The target is a nucleotidyltransferase domain-containing protein from a bacterium.

Target sequence: MKAHLPAYPLYGPELPASIADLVRLGVFLSDPDRVLLFGSQARGSAAPWSDWDLAFVGIRDRGGFTRLRIDVEEEPITLRDVDLVPFEEAGAGLQEEILRDGVVLYEK

Starting binder design: MTKEELRALLEFALAEYQEDHVIILEKFPMLTSEIRKIDASGEAGTESGAARRASLKKMYARAQRLLPLAKEWIRDVTEELKAL

Every structure, contact and ranking described here is computed, and no binding has been measured in a laboratory.

What happens if two positions on the binder's second helix change together, L66I and A70W? The mutant ranks worse than its parent, here the starting design, so neither replacement is kept. In the parent, the binder's Leu66 lies against the target's Pro76 and Leu79, while its Ala70 only grazes Leu79. The mutant's predicted complex is too uncertain to read any contacts from. Tryptophan is far larger than alanine, so crowding is a possible reason, but the two replacements can't be separated.

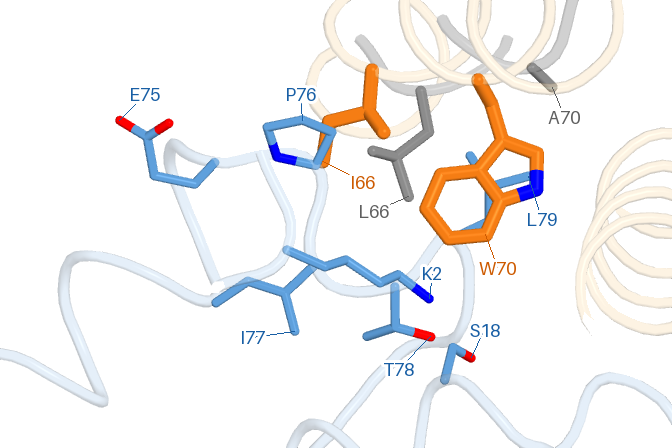
Binder replacements L66I and A70W, with the old side chains in gray, the new ones in orange and target residues including Pro76 and Leu79 in blue. Dashes in these pictures mark polar contacts in a single prediction; the text goes by what most predictions agree on, which may be fewer bonds.

On the binder's first helix, Glu26 sits at the edge of the interface, just reaching the target's Pro48. What does E26M do there? It ranks better, and the mutant becomes the new parent. Met26 now packs against both Pro48 and the neighboring Trp49 of the target. The likely reason is polarity: this patch of the target is nonpolar, and methionine offers it a greasy side chain where glutamate offered a charge.

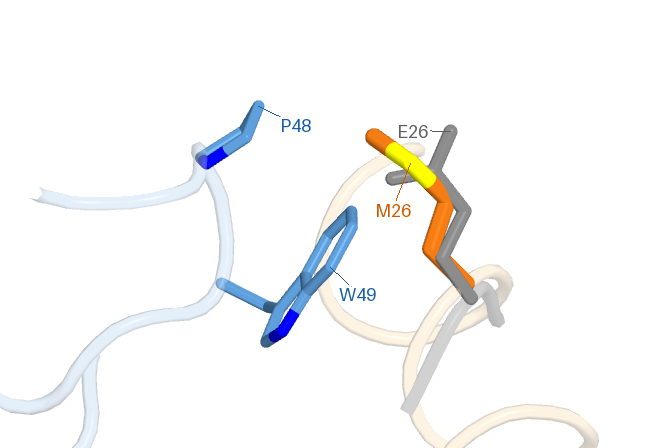
Binder replacement E26M beside the target's Pro48 and Trp49.

How does the first helix respond when two of its glutamates lose their charge, through E16L and E19Q? The mutant ranks far worse, and the parent stays. In the parent, Glu16 packs on the target's Pro16 and Ala17, and its side chain hydrogen-bonds to the backbone of Ala17 and Ser18. Leu16 keeps no lasting contact. Glu19 forms a salt bridge with the target's Arg80, which Gln19 merely grazes. Some nonpolar contacts appear elsewhere, from the binder's Tyr17, Ala70 and Trp73, without rescuing the ranking. Leucine's side chain cannot hydrogen-bond and glutamine carries no charge, so either loss could contribute.

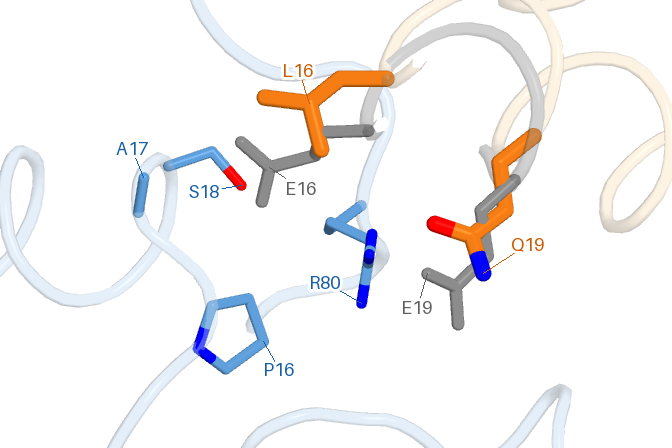
Binder replacements E16L and E19Q near the target's Pro16, Ala17, Ser18 and Arg80.

Can the second helix take a smaller ring at an arginine position and a reshaped nonpolar side chain one stretch further along, as R62H and L69I? This mutant ranks lower, and the parent is retained. Arg62 had hydrogen-bonded to the backbone of the target's Val72 and Arg80 and formed salt bridges with Glu73 and Asp81. His62 only brushes Asp81. Ile69, by contrast, packs more fully on the target's Pro76 and Leu79 than Leu69 did. The loss at position 62 is the likelier cause, since histidine is shorter and often uncharged, but the pair was tried only together.

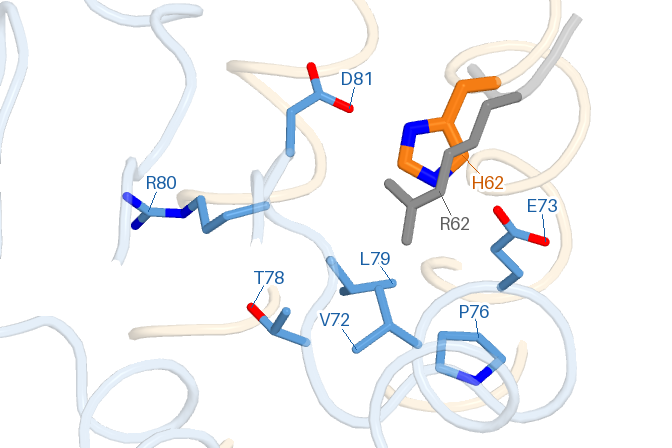
Binder replacement R62H near the target's Val72, Glu73, Arg80 and Asp81.

What if F12E puts a charge near the start of the interface while E16Q removes one nearby? The mutant ranks worse, so the parent stands. Phe12 of the binder had packed on the target's Ala17, and Glu12 holds on to nothing. Gln16 still packs on Pro16 and hydrogen-bonds to the backbone of Ala17, but it loses the backbone of Ser18 and its packing on Ala17. Further away, the binder's Arg62 lets go of the backbone of Val72. Glutamine is nearly the same size as glutamate but neutral, so the missing charge may weaken this grip. How much each replacement matters is unresolved.

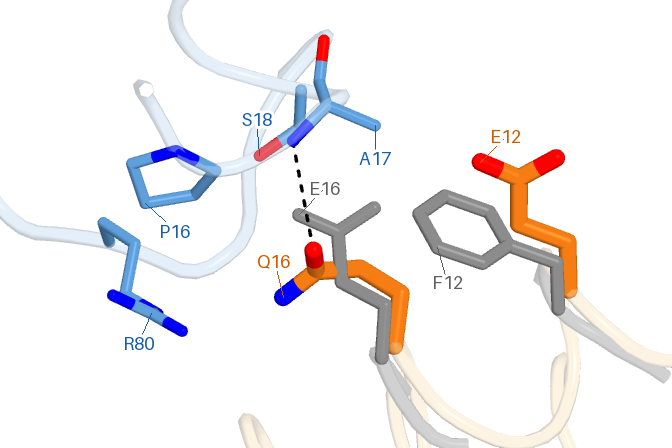
Binder replacements F12E and E16Q near the target's Pro16, Ala17, Ser18 and Arg80.

Asp20 on the binder's first helix packs on the target's Leu79 and Arg80 and forms a salt bridge with that arginine. What follows from D20S? The mutant ranks better and becomes the parent. Ser20 still packs on Leu79, and it swaps the salt bridge for a hydrogen bond to Arg80. The binder's Glu16 also picks up a hydrogen bond to the side chain of Ser18, though Lys27 loses its packing on Trp49 and Arg62 its bond to the backbone of Arg80. Serine is small and polar, which fits the contacts it keeps, but the mixed changes don't fully explain the gain.

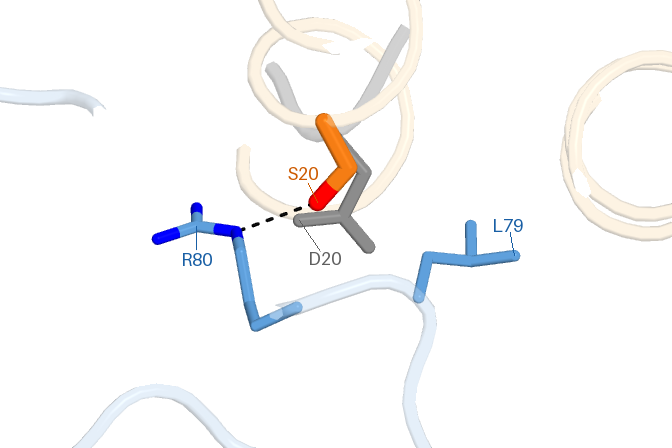
Binder replacement D20S beside the target's Leu79 and Arg80.

What becomes of the first helix when E16L is paired with K27R? The mutant ranks far worse, and nothing is carried forward. In the parent, Glu16 packs on the target's Pro16 and Ser18 and hydrogen-bonds to Ser18 and to the backbone of Ala17, while Lys27 forms a salt bridge with Asp81. The mutant yields no predicted pose firm enough to show what replaces them. Leucine cannot form the hydrogen bonds that glutamate made, whereas arginine at least keeps lysine's positive charge. That makes position 16 the stronger suspect, though not a proven one.

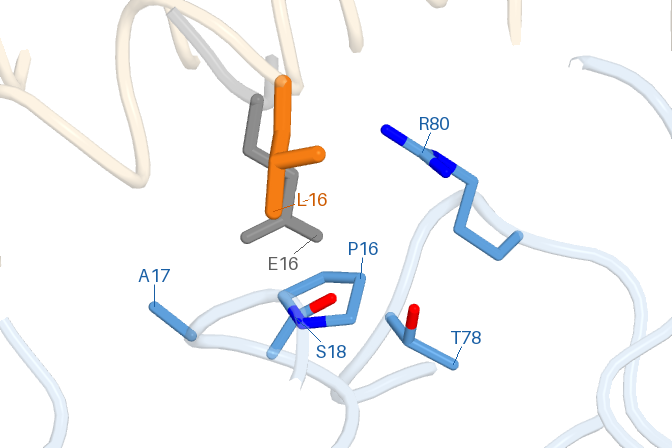
Binder replacement E16L, laid onto the earlier design's pose, near the target's Pro16, Ala17, Ser18 and Arg80.

Suppose position 16 receives the opposite charge, E16R, while the second helix gives up a long side chain through R62G. How does that pair fare? It ranks far worse, and the parent remains. Glu16 was making the same contacts with Pro16, Ala17 and Ser18, and Arg62 was in a salt bridge with the target's Asp81. Again the model commits to no clear complex. Arginine reverses the charge at 16, and glycine has no side chain with which to reach Asp81. Both are plausible causes, and the result cannot divide the blame.

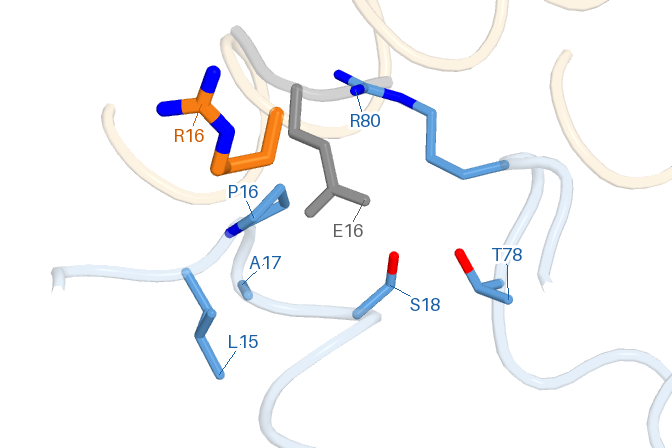
Binder replacement E16R, laid onto the earlier design's pose, near the target's Pro16, Ala17, Ser18 and Arg80.

Met59 and Ala63, on the binder's second helix, have no lasting contact with the target. Does making both polar, with M59S and A63Q, change anything? The mutant ranks better and is the new parent. Gln63 now hydrogen-bonds to the target's Asp81, and Ser59 comes just within reach of the same residue. The binder's Arg62 also regains its hydrogen bond to the backbone of Arg80. A polar side chain near an exposed acid is a sensible match, and Gln63 has the clearer contact, but the gain belongs to the pair.

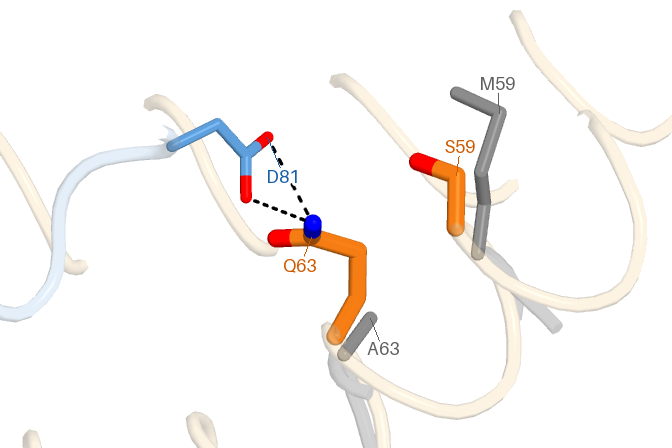
Binder replacements M59S and A63Q beside the target's Asp81.

How does the design take a charge at a nonpolar position on helix one, I24E, along with an aromatic ring in place of a key contact on helix two, R62Y? It ranks far worse, and the parent is kept. Ile24 only skims the target's Leu79, but Arg62 hydrogen-bonds to the backbone of Val72 and Arg80 and forms a salt bridge with Asp81. No dependable complex is predicted for the mutant. Tyrosine lacks the positive charge that pairs with Asp81, which may be part of the problem. The new glutamate may be another part.

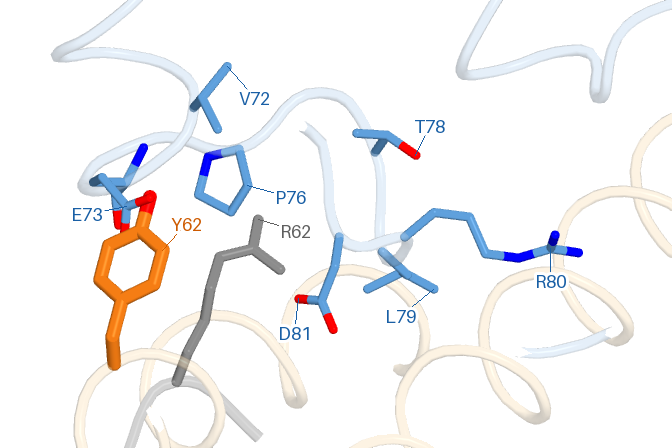
Binder replacement R62Y, laid onto the earlier design's pose, near the target's Val72, Glu73, Arg80 and Asp81.

Does a replacement well away from the target matter, such as E47P on the second helix? The mutant ranks level with the parent, which keeps its place and its Glu47. Neither glutamate nor proline has any lasting contact with the target here, which is consistent with the flat result. Proline often disturbs helices, yet no cost shows up in this prediction.

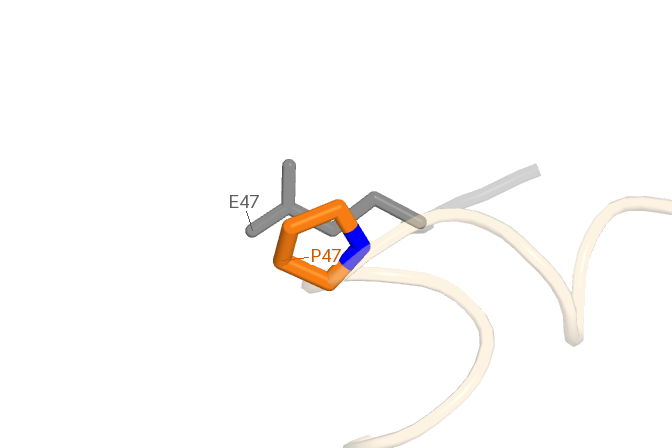
Binder replacement E47P, with no target residue close enough to be drawn.

What if the first helix gets a larger aromatic side chain and a different positive one, I23W with K27R? This mutant ranks far worse, so the parent stays. Ile23 had packed on the target's Trp49 and Arg80, while Trp23 packs on Pro48 instead. Lys27 had packed on Trp49 and formed salt bridges with Asp51 and Asp81. Arg27 keeps the one with Asp81 and hydrogen-bonds to the backbone of Trp49, but loses Asp51. Even a new salt bridge between the binder's Glu16 and Arg80 doesn't compensate. Tryptophan's bulk may displace its neighbors, but arginine's share remains unknown.

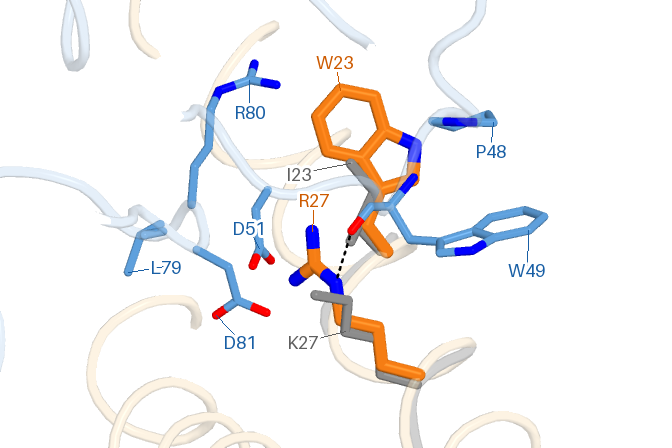
Binder replacements I23W and K27R near the target's Pro48, Trp49, Asp51, Arg80 and Asp81.

Two phenylalanines on the first helix are next: what do F12G and F28M do together? The mutant ranks better and becomes the parent. That is surprising from the contacts, because Phe12 had packed on the target's Ala17 and Gly12 touches nothing. Position 28 has no steady contact before or after. The contacts therefore don't explain the improvement, and the two replacements can't be told apart. What the result does suggest is that Phe12's packing is dispensable.

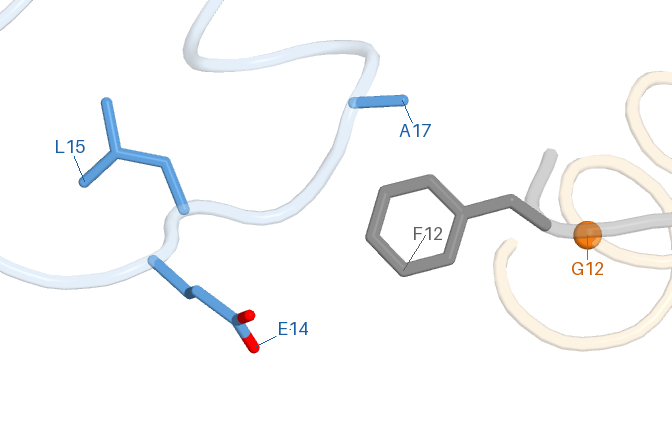
Binder replacement F12G near the target's Glu14, Leu15 and Ala17.

Arg65, on the binder's second helix, forms a salt bridge with the target's Glu73. Is that charge needed, or will R65Y do? The mutant ranks about the same, and the parent is kept with its arginine. Tyr65 lightly touches Glu73, Glu74 and Pro76 without a salt bridge. Nearby, the binder's Arg62 gains a hydrogen bond to the backbone of Glu73 but gives up its salt bridge with Asp81. Tyrosine's broad, partly polar ring may make up for some of the lost charge.

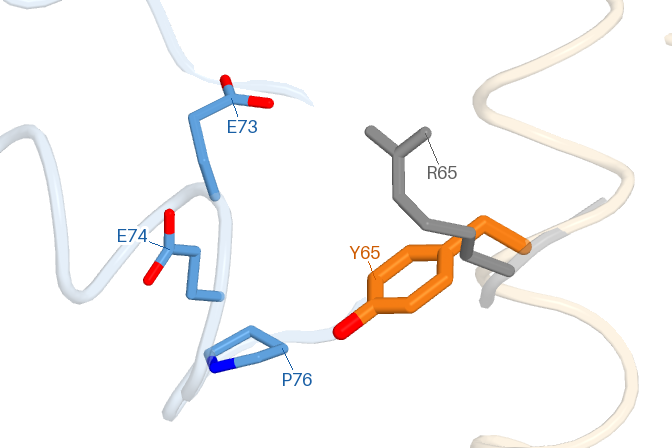
Binder replacement R65Y near the target's Glu73, Glu74 and Pro76.

How much do subtle changes in nonpolar shape matter, one per helix, with M30L and A70V? The mutant ranks far worse, and the parent remains. Yet the direct contacts look intact: position 30 still packs on the target's Trp49, and position 70 still packs on Leu79. The differences lie elsewhere. Arg62 and Arg65 both lose their salt bridges with Glu73, and Arg62 trades the backbone of Val72 for that of Thr78. A slight shift between the partners might account for this, but the contacts alone don't explain so large a drop.

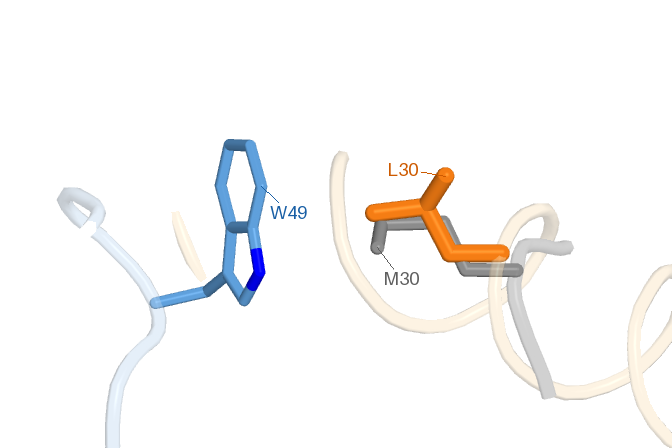
Binder replacement M30L beside the target's Trp49.

What does Lys27 contribute by itself, tested with K27Q? The mutant ranks far worse, and the parent holds. Lys27 packs on the target's Trp49 and forms salt bridges with Asp51 and Asp81, while Gln27 barely reaches Asp81. Its neighbors loosen too: Ile23 loses its packing on Pro48 and Arg80, and Met30 loses Trp49. Since this is the only replacement, the drop can be assigned to it, and the likely reason is the lost positive charge facing two acids.

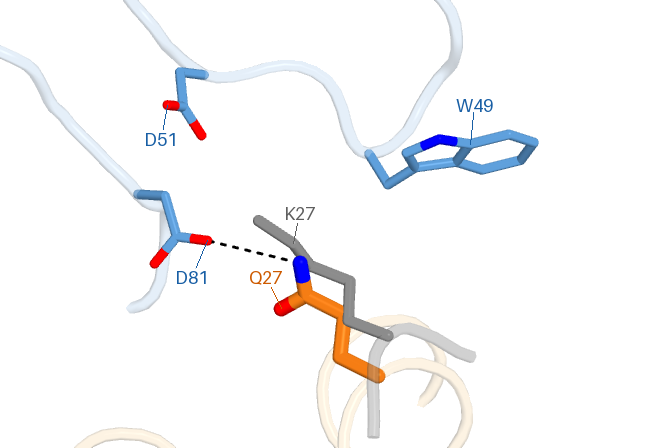
Binder replacement K27Q near the target's Trp49, Asp51 and Asp81.

The best design overall is therefore the parent that carries E26M, D20S, M59S, A63Q, F12G and F28M. It ranks far better than the starting design, and its predicted interface is confident.

Final binder design: MTKEELRALLEGALAEYQESHVIILMKMPMLTSEIRKIDASGEAGTESGAARRASLKKSYARQQRLLPLAKEWIRDVTEELKAL

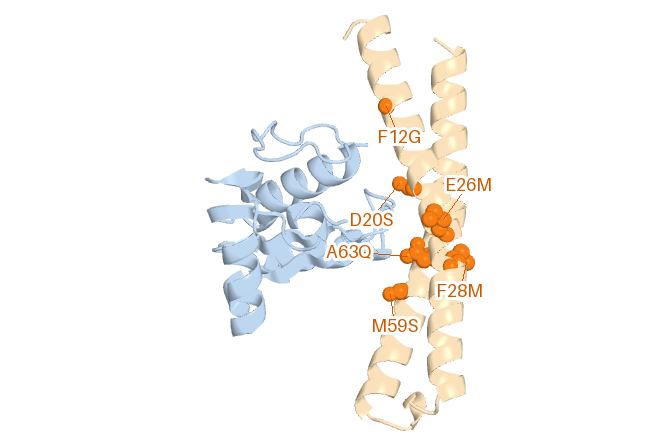
The whole final complex, with the target in pale blue, the binder in pale orange and the side chains that differ from the start as orange spheres.

What does this target want from a binder? The predictions favor a positive charge facing its acids. Lys27, set against Asp51 and Asp81, has the clearest support, because losing its charge alone is costly. Arginine there did poorly both times, but always with a second replacement. Arg62 also looks important: histidine, glycine and tyrosine all ranked lower, each in company. Arg65 is more forgiving, since tyrosine ranks level.

At position 16, the predictions favor glutamate, which reaches Ala17 and Ser18 of the target. Leucine, glutamine and arginine all did worse there, though never alone. Keeping Glu19 opposite Arg80 is reasonable, but less firmly tested. At position 20, small, polar serine is preferred to aspartate.

Against Pro48 and Trp49, a nonpolar side chain is favored, as Met26 shows on its own. Ile23 and Met30 serve the same patch, while Leu66, Leu69, Ala70 and Trp73 cover the stretch from Pro76 to Leu79. Changes of bulk or shape among these residues often accompanied a lower rank, so they call for caution, although none was tested alone. Gln63, with Ser59, is a promising polar addition near Asp81.

Above all, the predictions advise against removing the charge at 27, and against giving up Glu16 or Arg62 without a strong reason. Contact alone is no guarantee of value: Phe12 had one, and the design ranked higher without it.